# Antibody variants against 2-hydroxymuconate tautomerase

The target is 2-hydroxymuconate tautomerase, an enzyme from Pseudomonadota, and the sequence used may be one domain of it. The site spans helices and adjoining loops, mixing charged and hydrophobic side chains.

Target: MPGITLKISGEPNAELVRRVVPAITALTCEVLEKRPDQTVVVLDFVPHAHWFIHGRSLVEHGLNAFRLEVTVTDETNTKTQKARFHREAYGLLAELIGDLHAHSNVHVIDCRAGAYGYGGVTQEYRYQRG

Starting antibody Fv: VH: QVQLQESGPGLVKPSETLSLTCTVSGFSVSDEFWHWVRQAPGKGLEWLGVILTKVVAFYNTPFTSRLTISVDTSKNQFSLKLSSVTAADTAVYYCARSVQGALVHWGQGTLVTVSS VL: EIVLTQSPDFQSVTPKEKVTITCRASQSVNKNVHWYQQKPDQSPKLLIKHASKLESGIPSRFSGSGSGTDFTLTINSLEAEDAATYYCQQTNAFPSTFGQGTKLEIK

Co-folded model of the target and the binder:
Amino acid sequence: MPGITLKISGEPNAELVRRVVPAITALTCEVLEKRPDQTVVVLDFVPHAHWFIHGRSLVEHGLNAFRLEVTVTDETNTKTQKARFHREAYGLLAELIGDLHAHSNVHVIDCRAGAYGYGGVTQEYRYQRG
Amino acid sequence: QVQLQESGPGLVKPSETLSLTCTVSGFSVSDEFWHWVRQAPGKGLEWLGVILTKVVAFYNTPFTSRLTISVDTSKNQFSLKLSSVTAADTAVYYCARSVQGALVHWGQGTLVTVSS
Amino acid sequence: EIVLTQSPDFQSVTPKEKVTITCRASQSVNKNVHWYQQKPDQSPKLLIKHASKLESGIPSRFSGSGSGTDFTLTINSLEAEDAATYYCQQTNAFPSTFGQGTKLEIK
């Protein structure tokens, strides 16, 4: 079960959401070999005036930014898959958001199977039942 | 240098499928974002669609039921198929590469005429 | 879909003049507007990206401004080679859309 948290600079933009959610879901499933029906995306917009890089706001930079965090079960993804995901996720979000600050970032977070889950059970529990 | 070249039949009969290929050099087709744009004679530019991943594409509203954009990584090409064409589909067709949304590289265009 | 309306549709201009072309969007497109030049029988050519950023290799007499719904392309000292049709494009939403075009001729 990958959990995706994505922050995008700017005002809420429904059209961008319609583009980003299916694209990032598809990329995550392809590159990190995860199931689409178990992929969760939480997306939030953060005003440019509240996003700072090198002490300057995105208003002052004149640029957009994102922060992407993907939580995966530890030991289920290789360094090569993660490196590919970092590269391709950045490129995809740069394409969809446009005019992006280079410090936009991607985090792939390994979680122990016993420490996270959904529906009230851990990923460890689901592994053992399955 | 990046080069894009459209190819395909210049004449297509009504009700048939228009099929075009864009051959890409200078970039891997799987690493970039590819669009099709057309221009009817004497008219403006009309965006047709983009392919973002092998399975995620977005199409302009009037084309959602009859347009397919696909990628062939083995030939470093991407393609357009437009089914059930009419004379209204006569246009110059361009393939293009985008960078952060802007269409930076364009093919030279190929005229497709839909006529009996 | 987002409609882009350019003004004027056509303009006949004298060399060395300053030319202004506008593009108005039916709803906010932030700064995701790009400008293209198309000469007869040629592919469009990117001039300005993201409202105001000059594309590499484009002469500095071209500039762009705007945000939200109102955008402007400016040619500060028109040259004969600038006779062309100019299009704005928004990429803020799918479907991406173009303005109807502005044709510039030399008097």
């Amino acid at each position: 079960m990958p959990g995706i948290t994505l922050k995008i600079s700017g005002e809420p933009n429904a059209e961008l959401v319609r583009r980003v959610v299916p694209a990032i879901t598809a990329l995550t499933c392809e590159v990190l070999e995860k199931r689409p029906d178990q992929t969760v995306v939480v997306l939030d917009f953060v005003p440019h005036a509240h996003w700072f890089i090198h002490g300057r706001s995105l208003v002052e930079h004149g640029l957009n930014a994102f922060r992407l965090e993907v939580t995966v079960t530890d030991e289920t993804n290789t360094k090569t898959q993660k490196a590919r995901f970092h590269r391709e996720a950045y490129g995809l979000l740069a394409e969809l958001i446009g005019d992006l600050h280079a410090h936009s970032n991607v985090h792939v977070i390994d979680c122990r199977a016993g420490a996270y889950g959904y529906g009230g059970v851990t990923q460890e529990y689901r592994y053992q039942r399955g | 240098q990046v080069q894009l070249q459209e190819s395909g039949p210049g004449l297509v009969k009504p009700s048939e499928t228009l099929s075009l290929t864009c051959t890409v050099s200078g970039f891997s087709v799987s690493d970039e974002f590819w669009h099709w744009v057309r221009q009817a004679p004497g008219k403006g530019l009309e965006w047709l669609g983009v392919i973002l991943t092998k399975v995620v594409a977005f199409y302009n509203t009037p084309f959602t039921s009859r347009l397919t954009i696909s990628v062939d990584t083995s030939k470093n090409q991407f393609s357009l198929k437009l089914s059930s064409v009419t004379a209204a589909d006569t246009a110059v067709y361009y393939c293009a590469r985008s960078v952060q949304g802007a269409l930076v590289h364009w093919g030279q265009g190929t005229l497709v005429t839909v006529s009996s | 879909e987002i409609v882009l309306t350019q003004s004027p549709d056509f303009q006949s201009v004298t060399p060395k003049e300053k030319v202004t072309i506008t593009c108005r969007a039916s709803q906010s497109v932030n700064k995701n507007v790009h400008w293209y030049q198309q000469k007869p029988d040629q592919s469009p050519k990117l001039l300005i990206k993201h409202a105001s950023k000059l594309e590499s290799g484009i002469p500095s007499r071209f500039s762009g401004s705007g945000s939200g719904t109102d955008f402007t392309l400016t040619i500060n000292s028109l040259e004969a080679e600038d006779a062309a049709t100019y299009y704005c494009q928004q990429t803020n939403a799918f479907p991406s859309t173009f303005g109807q075009g502005t044709k510039l001729e030399i008097k």

Binder residues are marked VH or VL, and numbering runs sequentially along each chain. All structures and effects on binding are computed rather than measured, reflecting how a structure prediction model judges the interface.

## 1. VH Q100N

VH Gln100, in CDR-H3, rests against target Ala94 and hydrogen-bonds to the backbone of Asp99 and Leu100, while its own backbone bonds to Glu95. What does shortening it do?

Result: The variant is predicted to bind worse, so the start remains the reference, the best design so far. Only the Glu95 bond survives, probably because asparagine cannot reach the other partners.

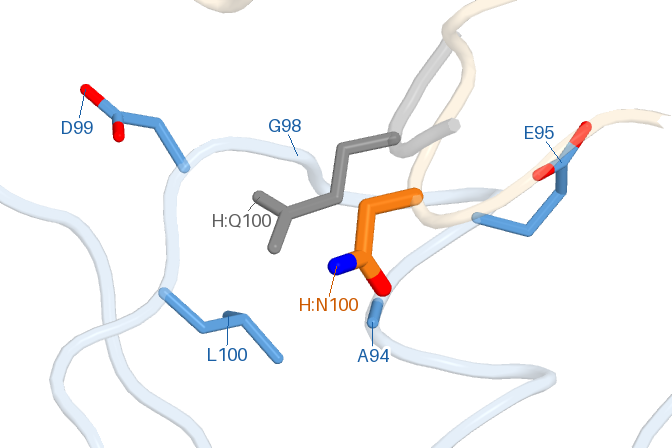
VH Q100N, with the old side chain gray, the new one orange, and target Ala94, Glu95, Asp99 and Leu100 blue. Only one of the repeated predictions is pictured each time, with dashes for its possible hydrogen bonds; a bond that most other predictions lack is treated as absent in the text.

## 2. VH G101V

VH Gly101 also bonds to target Glu95 through its backbone. How does a branched side chain fare here?

Result: The edit is computed to be unfavorable. Valine keeps the bond and adds packing against Glu95, but VH Lys54 now approaches the similarly charged target Arg84. The loop may need glycine's small size or flexibility.

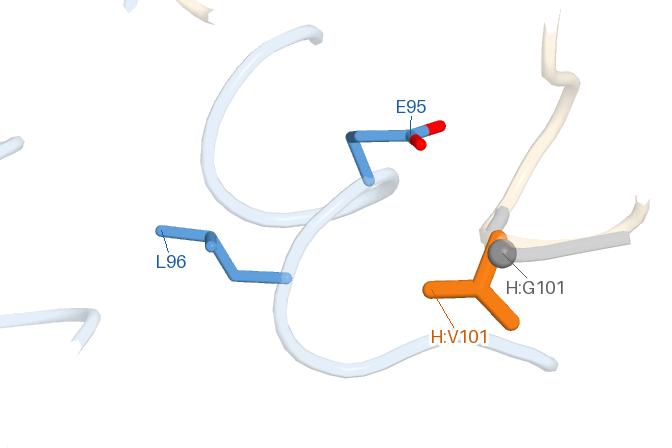
VH G101V beside target Glu95 and Leu96.

## 3. VL F94Y

VL Phe94, in CDR-L3, lies against target Arg19 and Leu96. What follows from adding a hydroxyl to its ring?

Result: This is predicted to improve binding and becomes the reference. Tyrosine retains both contacts and gains a backbone hydrogen bond with target Arg18. A ring with a polar tip plausibly suits this boundary between charged and hydrophobic residues.

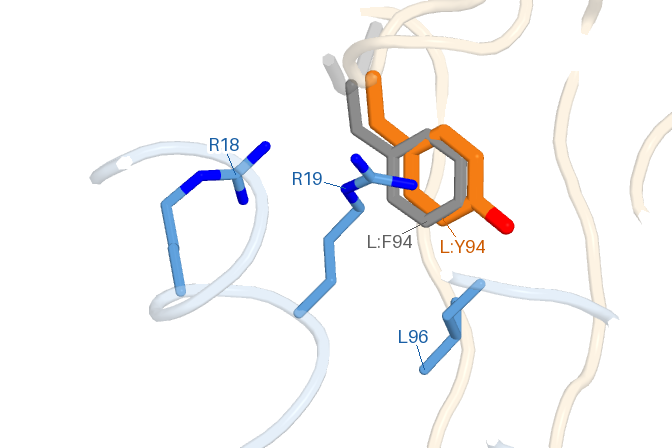
VL F94Y with target Arg18, Arg19 and Leu96.

## 4. VL N32K

VL Asn32, in CDR-L1, only grazes target Ile97 and Gly98. Does a long, positive side chain matter?

Result: The edit is predicted to be harmless but brings no gain, so the reference stands. Lysine bonds to the Ile97 backbone yet sits near positive target Arg19, effects that may cancel. VL Thr91 and Asn92 gain hydrogen bonds, while VL Tyr94 loses target Arg18 and Leu96.

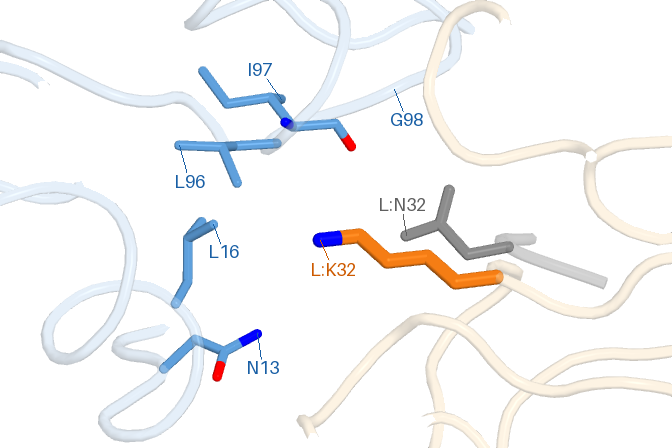
VL N32K near target Asn13, Leu96, Ile97 and Gly98.

## 5. VL Y94L

VL Tyr94 contacts target Arg18, Arg19 and Leu96. How does nonaromatic leucine compare?

Result: Leucine is predicted to diminish binding, and tyrosine stays. Of those partners only Arg19 remains, although VH Leu52 picks up target Leu92. Phenylalanine and tyrosine both span Arg19 and Leu96, suggesting that this takes a ring's reach.

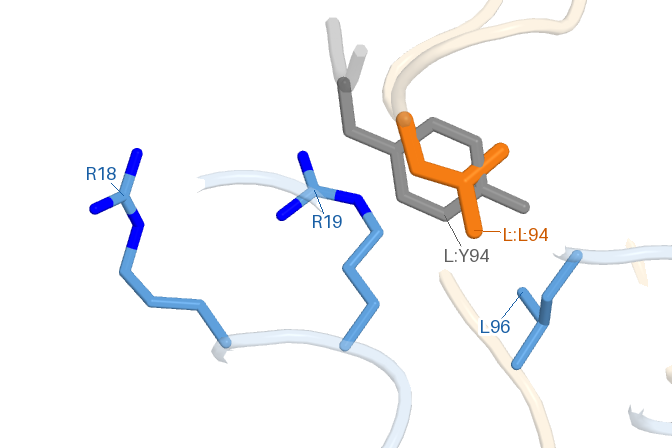
VL Y94L with target Arg18, Arg19 and Leu96.

## 6. VH D31Y

VH Asp31, in CDR-H1, sits near target Glu88, and both are negative. What happens with tyrosine?

Result: Predicted binding is about the same, leaving the reference in place. Tyrosine lies against Glu88, and VH Leu52 meets target Leu92. However, VH Gln100 loses its bonds to target Asp99 and Leu100, and VL Tyr94 its bond to Arg18. Accommodating the ring may offset the relief from repulsion.

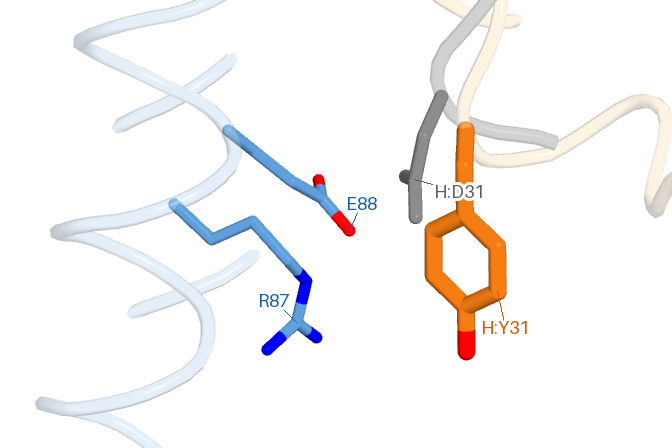
VH D31Y beside target Arg87 and Glu88.

## 7. VH D31G

What if VH Asp31, still facing target Glu88, loses its side chain altogether?

Result: Glycine is computed to be favorable and is carried forward. It scarcely contacts Glu88, while VH Thr53 and Lys54 settle against target Ala26 and Glu30, respectively. The same hydrogen bonds disappear as in step 6, so they seem dispensable here. The benefit probably comes from removing the charge without adding bulk.

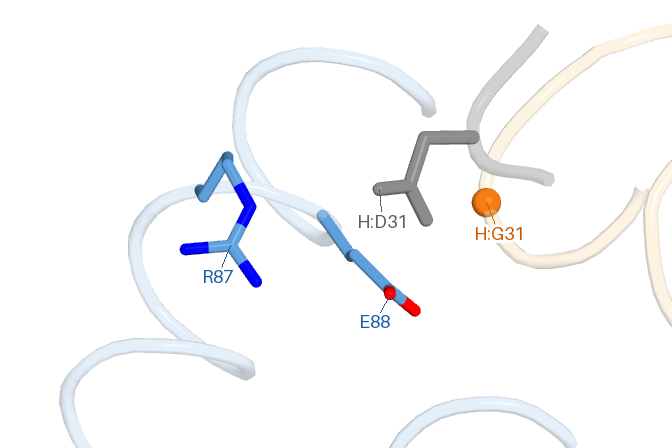
VH D31G beside target Arg87 and Glu88.

## 8. VH V99Y

VH Val99, in CDR-H3, just brushes target Glu95. What does a larger residue change?

Result: The edit is computed to be neutral and is not kept. Tyrosine makes equally little contact, suggesting that this side chain contributes little to the interface.

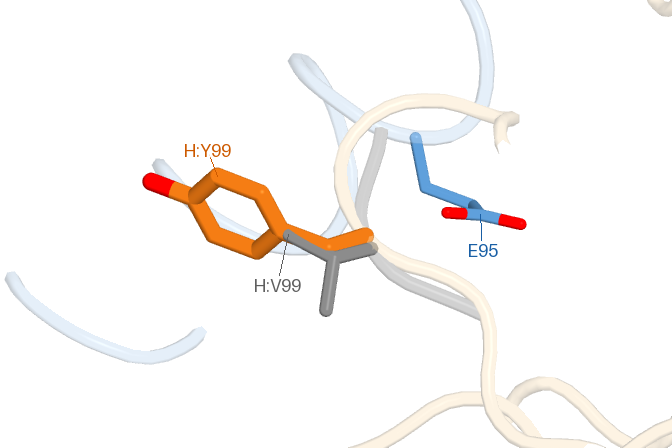
VH V99Y near target Glu95.

## 9. VH T53Q

VH Thr53, in CDR-H2, rests on target Ala26. How does a longer polar side chain fare?

Result: Glutamine is predicted to impair binding. It reaches target Glu88 and Leu92, bonding to the Glu88 backbone. Meanwhile VH Val55 meets target Ala26 and Glu30, and VH Lys54 loses its packing against Glu30. This rearrangement may cost more than the new contacts return.

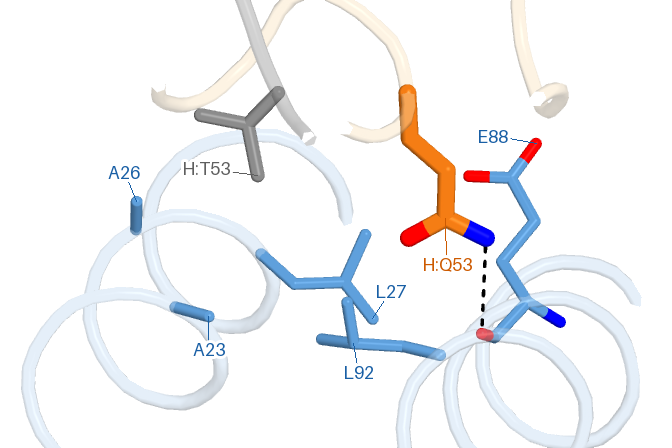
VH T53Q among target Ala26, Glu88 and Leu92.

## 10. VL N32Q

In the current reference, VL Asn32 hydrogen-bonds to the backbone of target Ile97. What does an extra methylene do?

Result: Little change in binding is predicted, and asparagine stays. Glutamine keeps the bond and leans on target Gly98, while VH Gln100 regains its bonds to target Asp99 and Leu100. The contacts do not explain why no gain follows.

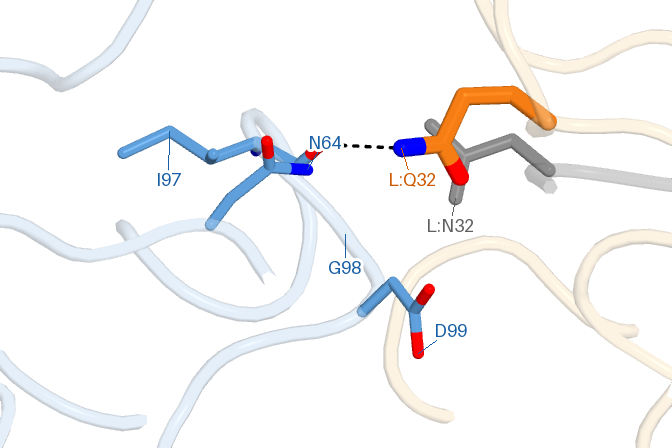
VL N32Q with target Asn64, Ile97, Gly98 and Asp99.

## 11. VH V56T

VH Val56, in CDR-H2, covers target Pro22 and Ala23. How does a polar residue of similar shape compare?

Result: Threonine is predicted to be harmless, without displacing the reference. It holds Ala23 and lets go of Pro22, so that second contact appears to matter little.

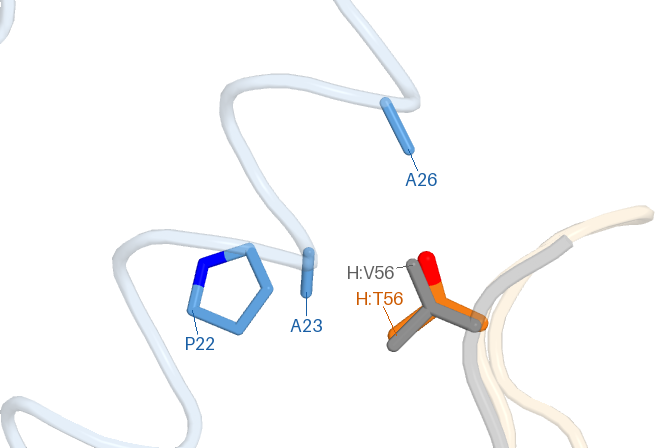
VH V56T beside target Pro22, Ala23 and Ala26.

## 12. VH T53W

What happens when tryptophan replaces VH Thr53, which lies against target Ala26?

Result: The edit is predicted to be harmful. The ring lies against target Glu30 and Arg84, and VH Val55 gains target Ala26 and Leu27. VH Leu52 loses its packing with target Leu96, as does VH Lys54 with Glu30. As in step 9, a larger residue seems to displace its neighbors.

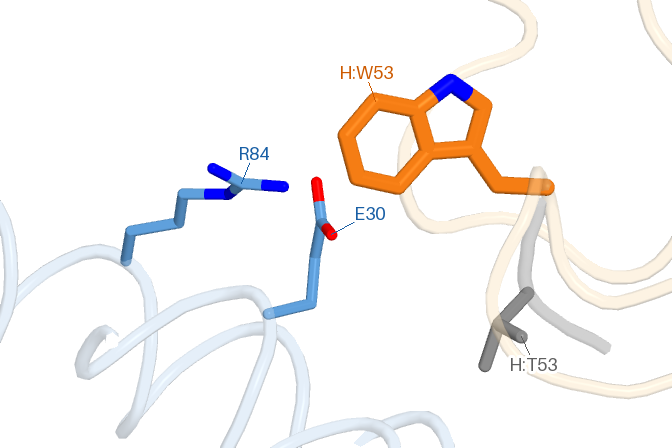
VH T53W near target Glu30 and Arg84, with the old binder superimposed on the new pose.

## 13. VH T53N

VH Thr53 still contacts target Ala26. What does asparagine do there?

Result: Its effect is computed to be neutral, so threonine remains. Asparagine only skims target Ala23, Ala26, Leu27 and Glu30. VH Lys54 again loses its Glu30 packing, so that loss alone cannot explain steps 9 and 12. Side-chain size fits all three outcomes better.

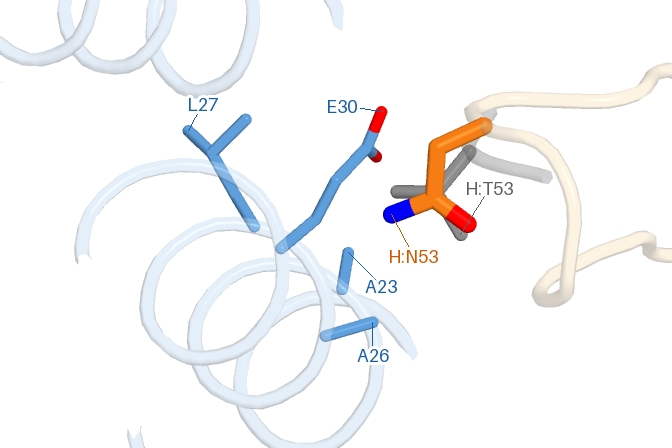
VH T53N among target Ala23, Ala26, Leu27 and Glu30.

## 14. VH F33H

VH Phe33, in CDR-H1, sits against target Gly91, Leu92 and Glu95. How does a smaller, polar ring fare?

Result: Histidine is predicted to boost binding and joins the reference. It keeps Gly91 and Glu95 but gives up Leu92, and VH Thr53 leaves target Ala26. These losses do not explain the gain; a polar ring may simply be a better neighbor for the Glu95 carboxylate.

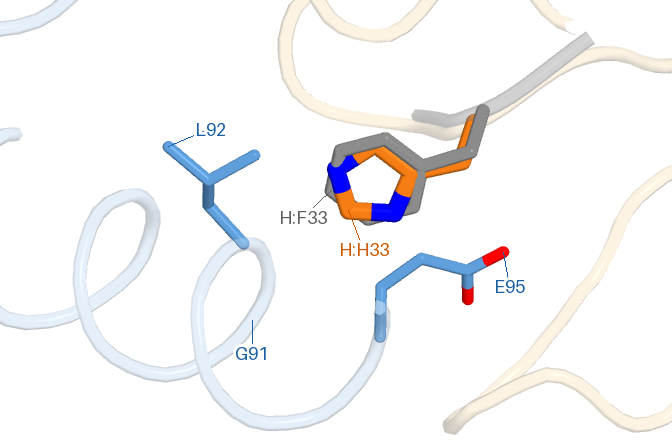
VH F33H with target Gly91, Leu92 and Glu95.

## 15. VH S98R

VH Ser98, in CDR-H3, hydrogen-bonds to target Glu95. What follows from placing arginine opposite this acid?

Result: The variant is predicted to bind far worse. The model cannot place the binder reliably, so no new contacts can be described. Arginine is probably too large for serine's space, despite its complementary charge.

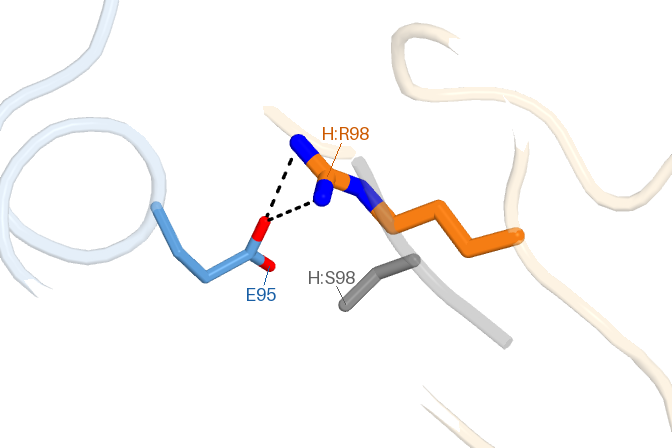
VH S98R with target Glu95.

## 16. VH Q100F

VH Gln100 now touches target Ala94 and bonds through its backbone to Glu95. What does a hydrophobic ring do here?

Result: Phenylalanine is computed to be strongly unfavorable. It contacts target Ala94, Gly98, Asp99 and Leu100, but the Glu95 bond disappears. So do the bonds from VL Asn32 to target Ile97 and from VL Tyr94 to target Glu15. Added packing, here and elsewhere, apparently cannot replace these polar links.

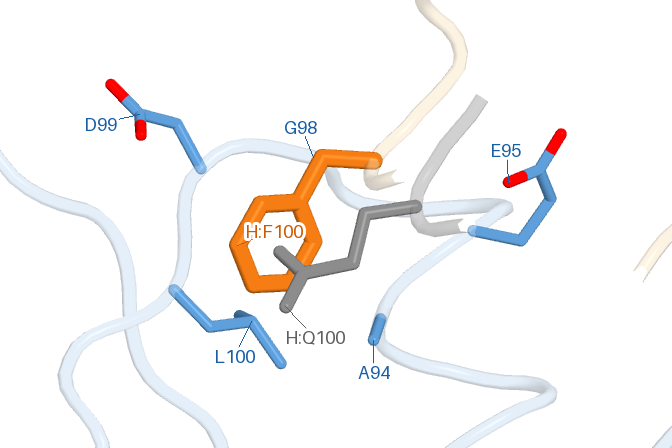
VH Q100F among target Ala94, Glu95, Gly98, Asp99 and Leu100.

## The final design and what the target favors

The best design is the reference from step 14, carrying VH D31G, VH F33H and VL F94Y. It is predicted to bind far better than the start, with a confidently modelled interface.

Final design: VH: QVQLQESGPGLVKPSETLSLTCTVSGFSVSGEHWHWVRQAPGKGLEWLGVILTKVVAFYNTPFTSRLTISVDTSKNQFSLKLSSVTAADTAVYYCARSVQGALVHWGQGTLVTVSS VL: EIVLTQSPDFQSVTPKEKVTITCRASQSVNKNVHWYQQKPDQSPKLLIKHASKLESGIPSRFSGSGSGTDFTLTINSLEAEDAATYYCQQTNAYPSTFGQGTKLEIK

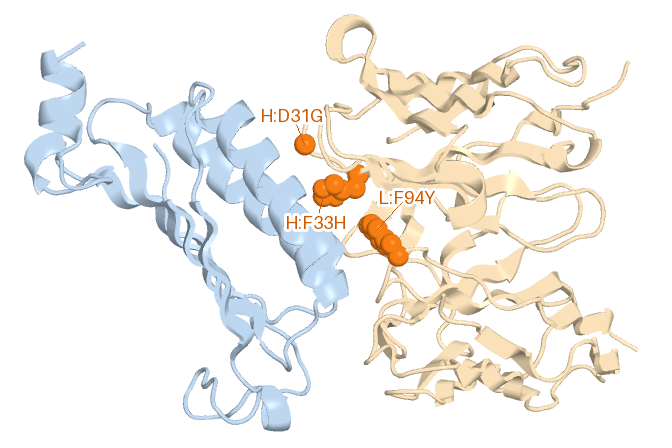
The whole final complex, with the target pale blue, the binder pale orange, and side chains that differ from the start as orange spheres.

Target Glu95 is the hub of the modelled interface, hydrogen-bonding with VH His35, VH Ser98 and the backbones of VH Gln100 and Gly101. Around it, the predictions favor a polar ring at VH 33, small serine at VH 98, glutamine at VH 100 and glycine at VH 101.

They also favor an aromatic residue, preferably tyrosine, at VL 94 across target Arg19 and Leu96, and glycine at VH 31 near target Glu88. VH Leu52 and Phe58 add packing, while salt bridges join VH Lys54 to target Glu30 and VL Lys53 to target Asp99, though no step tests these residues. VL 32, VH 56 and VH 99 tolerate the edits tried without benefit.

The predictions argue against an acid at VH 31, large side chains at VH 53 or 98, and any trade of the Glu95 hydrogen bonds for extra hydrophobic contact.